Designing a minibinder against formate dehydrogenase subunit gamma

The target is the gamma subunit of formate dehydrogenase from Alphaproteobacteria, or possibly one domain of it.

Target sequence: MTIATKQKTDEISSIISHHLHLEGPLLPILHALQDAFGYIPASAESPITDALNITKAELHGVLSFYHDFTRRPVGAHVIKICQAEACQAVGAKALAQSALERLGKGWNETTDNGAVTIAPVYCLGMCACGPAVIVDDTVIGRMNETRLHKLLEEAGA

Starting binder, 81 residues: NLHAKLQFKKVRIIKRIFYKIMRKIKRKFRKFIKKHAGNKKQKEKLRKLKFIFYFEIHQMKWEFEKRMNIQEQVIQIEADN

Structure prediction before any mutation:
Amino acid sequence: MTIATKQKTDEISSIISHHLHLEGPLLPILHALQDAFGYIPASAESPITDALNITKAELHGVLSFYHDFTRRPVGAHVIKICQAEACQAVGAKALAQSALERLGKGWNETTDNGAVTIAPVYCLGMCACGPAVIVDDTVIGRMNETRLHKLLEEAGA
Amino acid sequence: NLHAKLQFKKVRIIKRIFYKIMRKIKRKFRKFIKKHAGNKKQKEKLRKLKFIFYFEIHQMKWEFEKRMNIQEQVIQIEADN
């Protein structure tokens, strides 16, 4: 066991421990792991099933059903572009297409240098300030191609 | 500004109502579970029902809180314009 592996294992155990007081702590634990690592590590699966007394099939069912959880790391920055119908009415489709073409990537794909993942987001009430994007949980409204491309460049893409 | 203050107040009221409703739902579920807890024939059914119930409760709470956070940010963006 390496020092880096022990630190990761300790952090996983800590996250699990902090949520065991909750009734039905599985989703809170998974969300905390996703936030901490950018994905759900395979090494977290046995600690979770052991702590919660659930089967690996039950855990895998949850992981595969909910798109919030990824099995591979997302980029250092995650940029979510609103694709709700009201945002599309003000150009969100063209905005997203421009960003994906610039990066040479598709939705939920990460740049080769690991800097950026672009993902869609829907129905979150951002239409009043459309077209909207979310950069690492921060909403930015009235986005345009020039601003978005500058933002991608600043994020390392 | 006064418009933004009113919108933030609306969000606080919506949050208060949501959590009040969630507490009522959880209270009713706990009463149901307590009423049936002595029945060993139903033990595995009750375990599965608790798993599904609290899974859905946490999912609804997570989605609600995320939506409220986004709404608060939108209110601030509009106030800054």

The target's site has two patches. One combines Leu26, Leu27, His31, Val62 and Tyr66 with acidic Glu23, Glu58 and Asp68. The other includes Leu124, Met126, Cys129 and a strand carrying Val139. The binder's second helix spans both, and every change below lies in that helix unless placed elsewhere. All structures and outcomes here are computed, so they describe predicted interface quality untested by experiment.

Round 1. What do p.Gln59His and p.Trp62Arg do to the starting binder?

Result: The predicted effect is neutral, and the start remains the running best. Binder positions 59 and 62 still lie against target Tyr66 and His31 respectively, and each adds a hydrogen bond to its partner. Binder Lys66 also gains a salt bridge to target Asp68, yet these extra contacts bring no clear advantage.

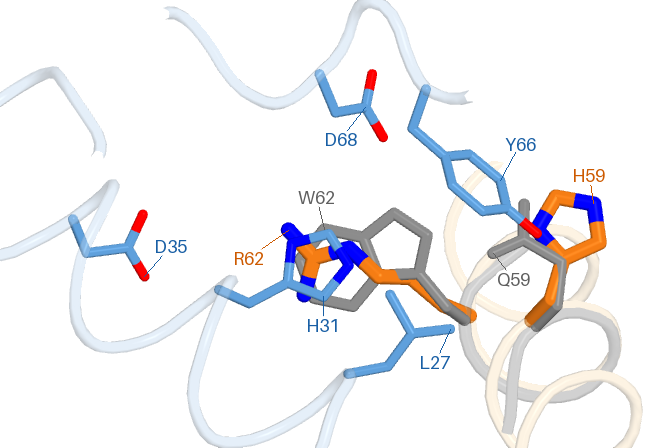
Binder changes p.Gln59His and p.Trp62Arg, with old side chains gray, new ones orange, and target residues including His31 and Tyr66 blue. These views use one predicted model apiece and draw its polar contacts as dashes; the discussion ignores those that don't recur across predictions.

Round 2. How do p.Arg47Lys and p.Glu78Asp fare?

Result: Their predicted effect is negative. In the running best, binder Arg47 and Glu78 form salt bridges with target Glu58 and Arg142. The variant cannot be placed reliably on the target. Both charges are preserved, so side-chain reach or shape may matter.

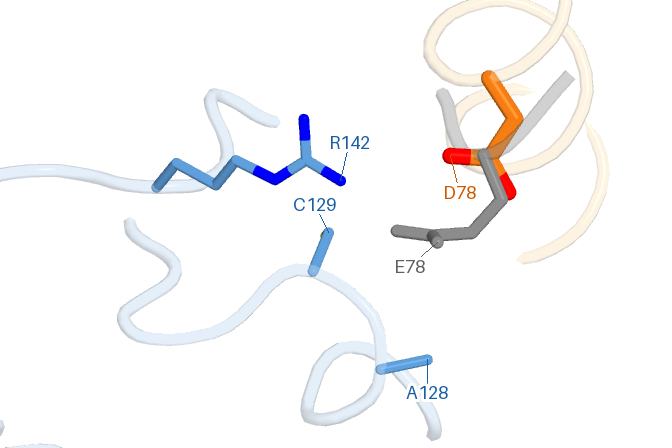
Binder change p.Glu78Asp beside target Ala128, Cys129 and Arg142.

Round 3. What follows from p.Arg30Tyr, in the first helix, with p.Phe55Leu and p.Trp62Leu?

Result: The predicted effect is positive, making this the running best. Binder Leu55 keeps phenylalanine's contacts with target Leu27 and Val62 but not Tyr66, while binder Leu62 still meets target His31. Salt bridges from binder positions 30 and 78 to target Glu23 and Arg142 disappear. These losses do not explain the gain, though a smaller residue at 55 may fit more easily.

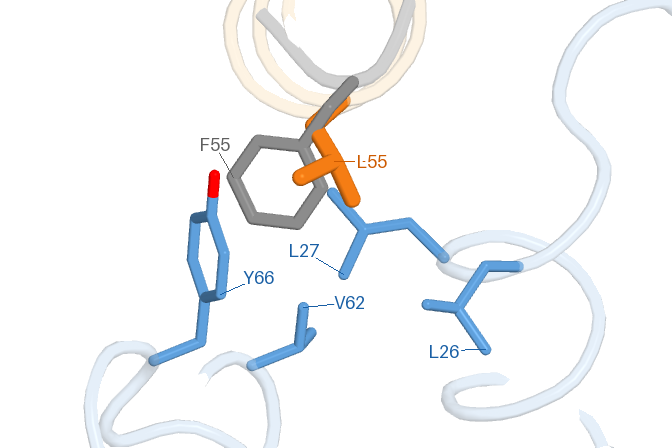
Binder change p.Phe55Leu among target Leu26, Leu27, Val62 and Tyr66.

Round 4. What happens with p.Tyr54Arg, p.Lys66Val and, in the terminal loop, p.Asn81Asp?

Result: The set has a strongly negative predicted effect. Beforehand, binder Tyr54 rests on target Glu23 and Gly24, binder Lys66 pairs with target Asp68, and binder Asn81 grazes target Arg142. Afterwards no dependable binding arrangement emerges. Losing the aromatic ring or the charge pair could be responsible.

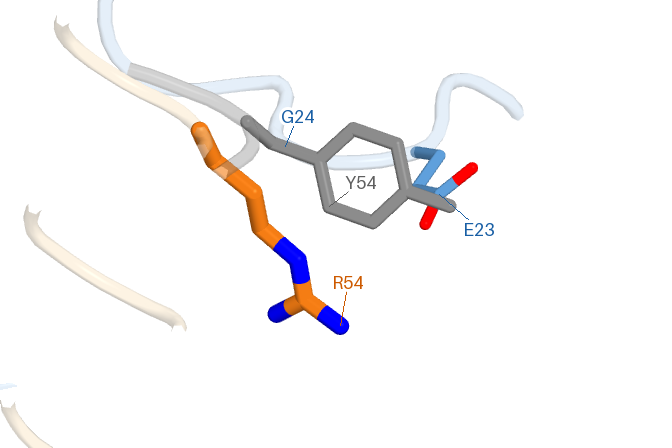
Binder change p.Tyr54Arg beside target Glu23 and Gly24.

Round 5. How does the design respond to p.Lys66His and p.Val74Ala?

Result: The predicted effect is strongly negative, and the binder's placement becomes uncertain. Histidine, mostly uncharged, probably cannot replace lysine's salt bridge to target Asp68. Alanine offers less nonpolar surface than the valine that touches target Met126. Either loss might matter.

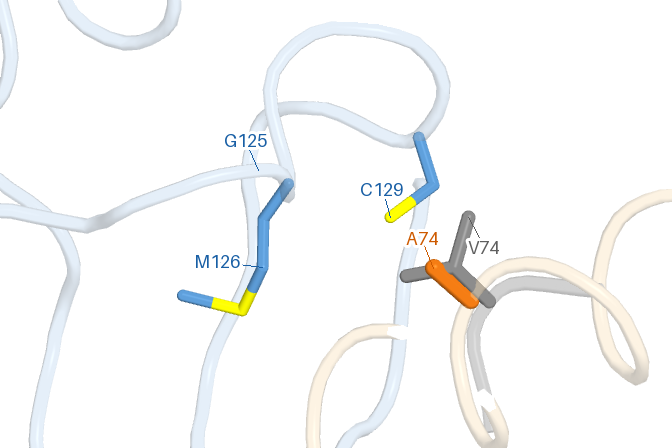
Binder change p.Val74Ala near target Gly125, Met126 and Cys129.

Round 6. What comes of p.Tyr30Arg, in the first helix, and p.Leu55Pro?

Result: A positive predicted effect makes this the running best. Binder Arg30 restores the salt bridge to target Glu23 where tyrosine has no lasting contact, and binder Glu78 pairs with target Arg142 again. Binder Pro55 keeps target Leu27 and trades Val62 for Tyr66, while binder His58 loses its hydrogen bonds to the target backbone. Proline usually strains a helix, so its compact packing or the recovered charge pairs may outweigh that cost.

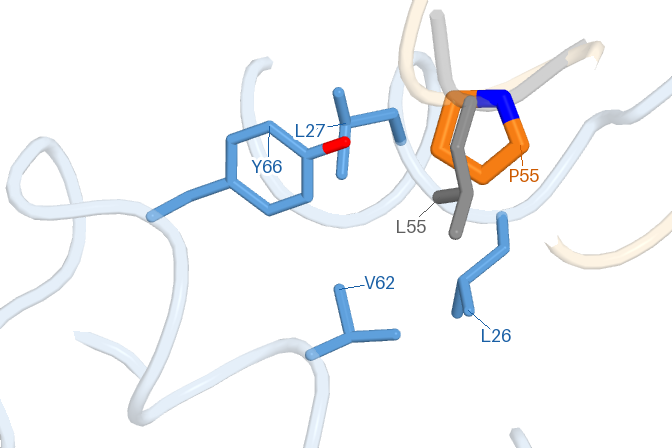
Binder change p.Leu55Pro among target Leu26, Leu27, Val62 and Tyr66.

Round 7. Where do p.Gln42Asn, p.Pro55Asn and p.Gln59His lead?

Result: The predicted effect is neutral, so the running best stands. Binder position 42 has no stable partner either way, and Asn55 touches the same target residues as proline. Binder His59 keeps target Tyr66 but gives up glutamine's contact with Leu27 and hydrogen bonds to His31 and Asp68. Hydrogen bonds gained by binder Tyr54 and His58 around target Glu23 may compensate.

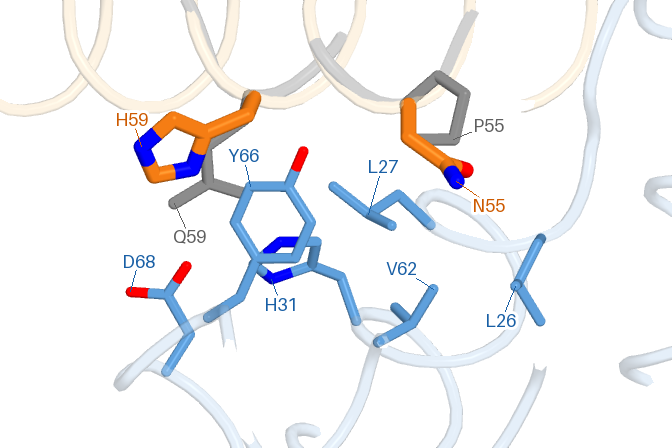
Binder changes p.Gln59His and p.Pro55Asn with target Leu27, His31, Tyr66 and Asp68.

Round 8. What do p.Arg30Val, in the first helix, and p.Gln73Leu do together?

Result: They have a strongly negative predicted effect, leaving no trustworthy model of the complex. Valine cannot reproduce arginine's salt bridge to target Glu23. Binder Gln73 hydrogen-bonds to the backbone of target Asp137 and Val139, which a leucine side chain cannot do. The pair plausibly removes a polar anchor from each patch.

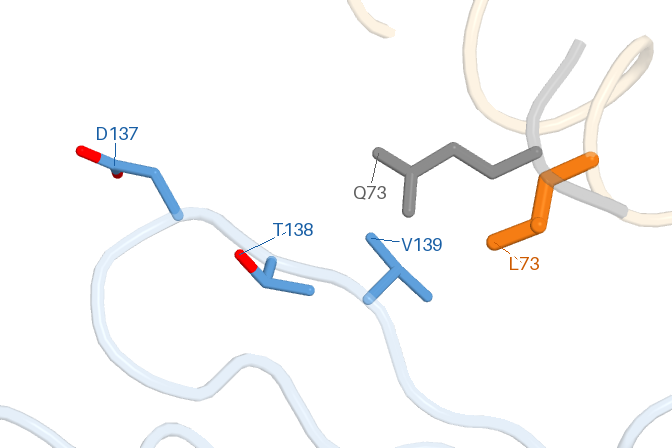
Binder change p.Gln73Leu beside target Asp137, Thr138 and Val139.

Round 9. How do p.Pro55Thr, p.Leu62Met and the loop change p.Asn81Gln compare with the running best?

Result: Their predicted effect is negative. Each new residue keeps the old target partners: Leu27 and Tyr66 for position 55, His31 for 62, and a faint touch on Arg142 for 81. Binder Arg30 loses its packing against target Glu23, but binder His58 regains its hydrogen bonds. The contacts do not readily explain the decline.

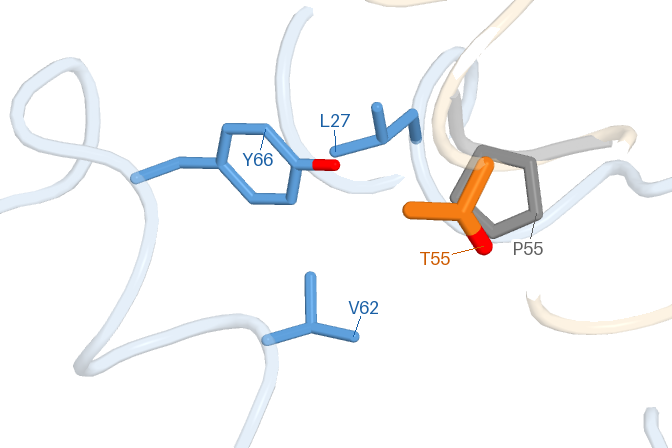
Binder change p.Pro55Thr near target Leu27, Val62 and Tyr66.

Round 10. What does p.Leu62Trp do alone?

Result: Its predicted effect is positive, and it joins the running best. Leucine meets only target His31, whereas tryptophan covers both His31 and Asp68. Binder Glu56 gains packing against target Tyr66, and binder His58 recovers hydrogen bonds to the backbone of target Glu23 and Gly24, although binder Lys66 loses its salt bridge. The broad ring probably suits this surface better than leucine does.

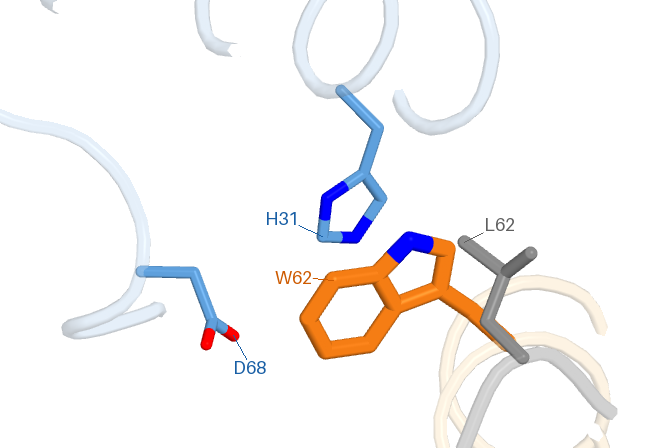
Binder change p.Leu62Trp beside target His31 and Asp68.

Round 11. What is the outcome of p.His58Tyr, p.Gln59Asn and p.Gln73Val?

Result: The predicted effect is negative. Binder Tyr58 lies against target Leu27, Pro28 and His31 without histidine's bonds to the backbone. The shorter binder Asn59 retains only target Tyr66, and binder Val73 only its packing against target Val139. All three positions lose hydrogen bonds, which suggests that packing alone is a poor substitute here.

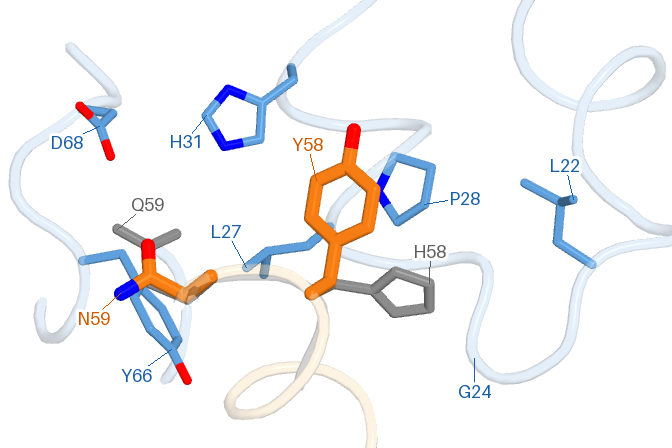
Binder changes p.His58Tyr and p.Gln59Asn with target Gly24, Leu27, Pro28, His31 and Tyr66.

Round 12. What about p.Asn69Ser, p.Glu78Phe and the loop change p.Asn81Gln?

Result: With a neutral predicted effect, these are not carried forward. Binder Glu78 now rests on target Ala128, and phenylalanine extends that contact to Cys129. Binder position 69 loses a marginal touch on target Asp137, while 81 still skims target Arg142. These positions seem peripheral in this design.

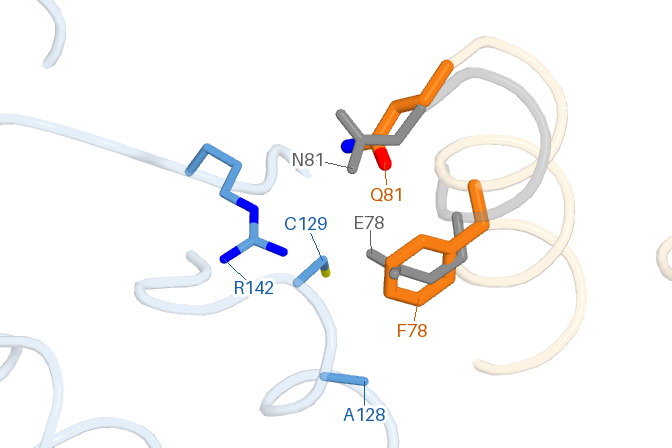
Binder changes p.Glu78Phe and p.Asn81Gln near target Ala128, Cys129 and Arg142.

Round 13. How do p.Glu56Asp, p.Gln59Phe and p.Val74Tyr turn out?

Result: Their predicted effect is strongly negative, and no reliable placement is found. Aspartate shortens a side chain that hydrogen-bonds to target Tyr66, and phenylalanine cannot make glutamine's bonds to target His31 and Asp68. Tyrosine may be too bulky where valine fits against target Met126 and Cys129. The three contributions cannot be separated.

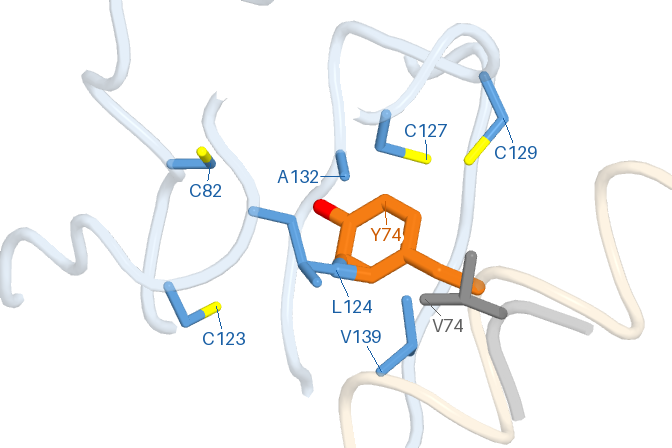
Binder change p.Val74Tyr with target Leu124, Cys127, Cys129 and Val139.

Round 14. What do p.Arg47Ile and p.Tyr54His bring?

Result: They bring a strongly negative predicted effect. Binder Ile47 finds no lasting partner in place of arginine's salt bridge to target Glu58. Binder His54 hydrogen-bonds to target Glu23 but loses tyrosine's contact with Gly24. Between them, binder Phe51 stops packing against target Leu26 and Glu58, suggesting that this whole stretch loosens.

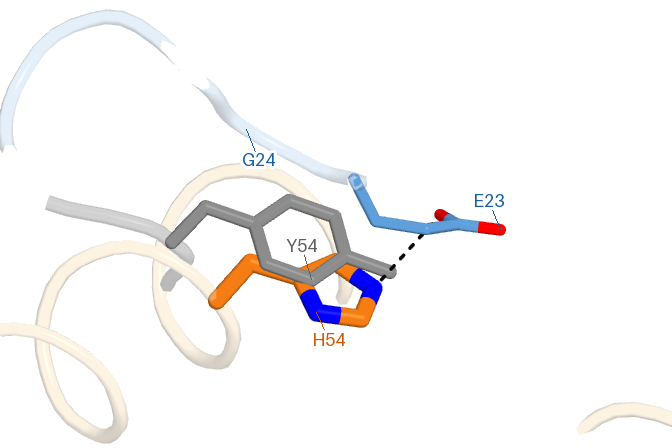
Binder change p.Tyr54His beside target Glu23 and Gly24.

Round 15. What happens when p.Arg30Lys, in the first helix, accompanies p.His58Tyr and p.Trp62Arg?

Result: Together their predicted effect is strongly negative. Binder Lys30 fails to hold target Glu23 despite keeping the charge, and binder Tyr58 again exchanges hydrogen bonds for packing. Binder Arg62 bonds to target His31 but lacks tryptophan's contact with Asp68. Since that arginine is tolerated in round 1, the other changes may matter more, though the surrounding sequence differs.

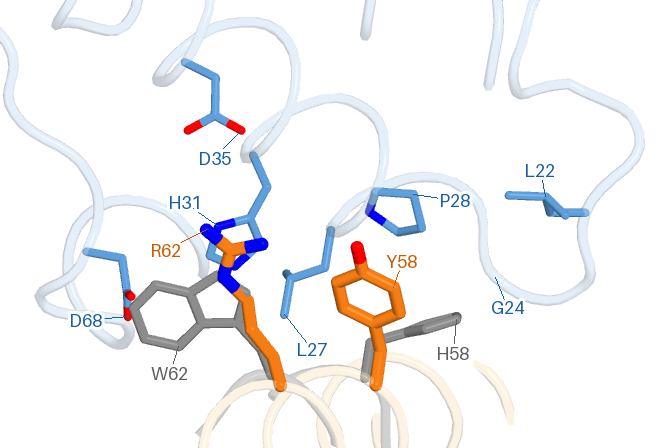
Binder changes p.His58Tyr and p.Trp62Arg with target Gly24, Pro28, His31 and Asp68.

Round 16. How does the pair p.Glu56Gln and p.Ile77Val fare?

Result: The predicted effect is negative. Binder Gln56 only brushes target Tyr66, where glutamate both packs and forms a hydrogen bond. Binder Ile77 sits against target Cys129 and Val139, whereas valine scarcely reaches Val139 and Gly141. Both patches appear to lose some contact.

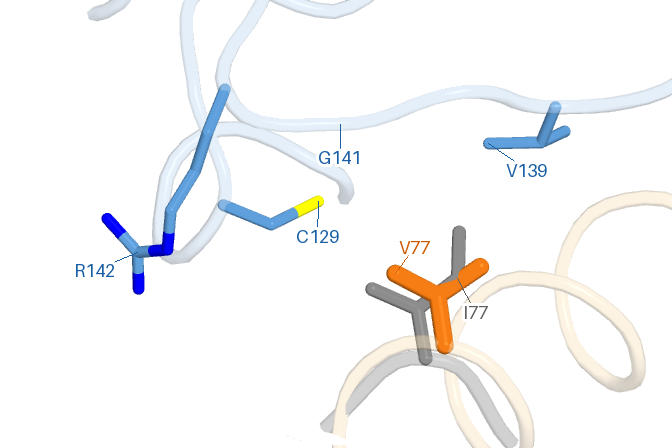
Binder change p.Ile77Val near target Cys129, Val139, Gly141 and Arg142.

Round 17. What does p.Ile77Val do by itself?

Result: Alone, it also has a negative predicted effect. Valine keeps target Cys129 but loses Val139, and a new hydrogen bond from binder Arg47 to the backbone of target Asn53 does not make up the difference. Isoleucine's extra carbon probably lets it span both partners.

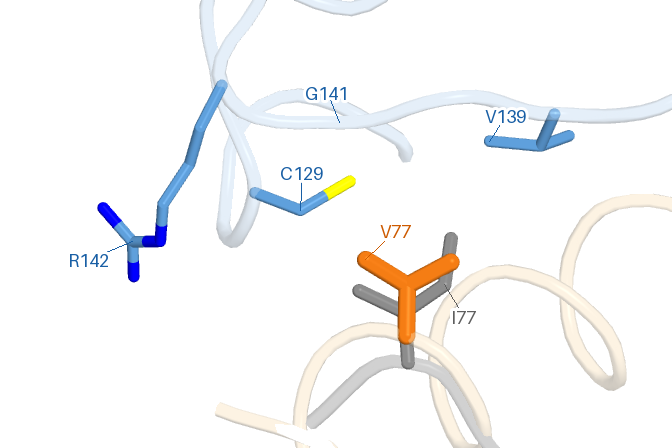
The single binder change p.Ile77Val with target Cys129, Val139, Gly141 and Arg142.

The overall best is the design from round 10: NLHAKLQFKKVRIIKRIFYKIMRKIKRKFRKFIKKHAGNKKQKEKLRKLKFIFYPEIHQMKWEFEKRMNIQEQVIQIEADN

Its modelled interface is confident, and the predicted effect relative to the start is strongly positive. Because binder positions 30 and 62 return to their original residues, the only net change is p.Phe55Pro. A compact residue there may let its neighbours settle against the target: binder Phe51, Gln59 and Trp62 all reach partners they lack at the start.

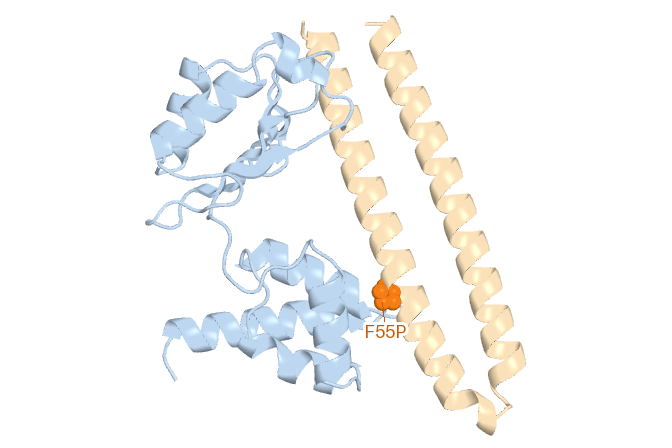
The whole final complex, with the target pale blue, the binder pale orange and the side chain from p.Phe55Pro as orange spheres.

At the first patch, the predictions favor proline over phenylalanine at binder position 55, against target Tyr66. Small size may not be enough, since a set containing asparagine there is neutral and one containing threonine is negative. They favor aromatic side chains nearby: binder Phe51 on target Leu26, Ile54 and Val62, binder Tyr54 on target Glu23 and Gly24, and binder Trp62 across target His31 and Asp68. Binder Arg30 and Arg47 supply long, positively charged side chains for target Glu23 and Glu58, while binder Glu56, His58 and Gln59 supply hydrogen bonds.

At the second patch, the predictions favor binder Gln73 bonding to the target backbone, with nonpolar binder Ile70, Val74 and Ile77 covering target Met126, Cys129 and Val139. They disfavor shortening binder Ile77 or using leucine in place of binder Trp62 in the final design, both tested singly. With less certainty, because the changes come in groups, they also disfavor replacing the two arginines in that design, trading hydrogen bonds for packing alone, and making binder position 74 smaller or much larger.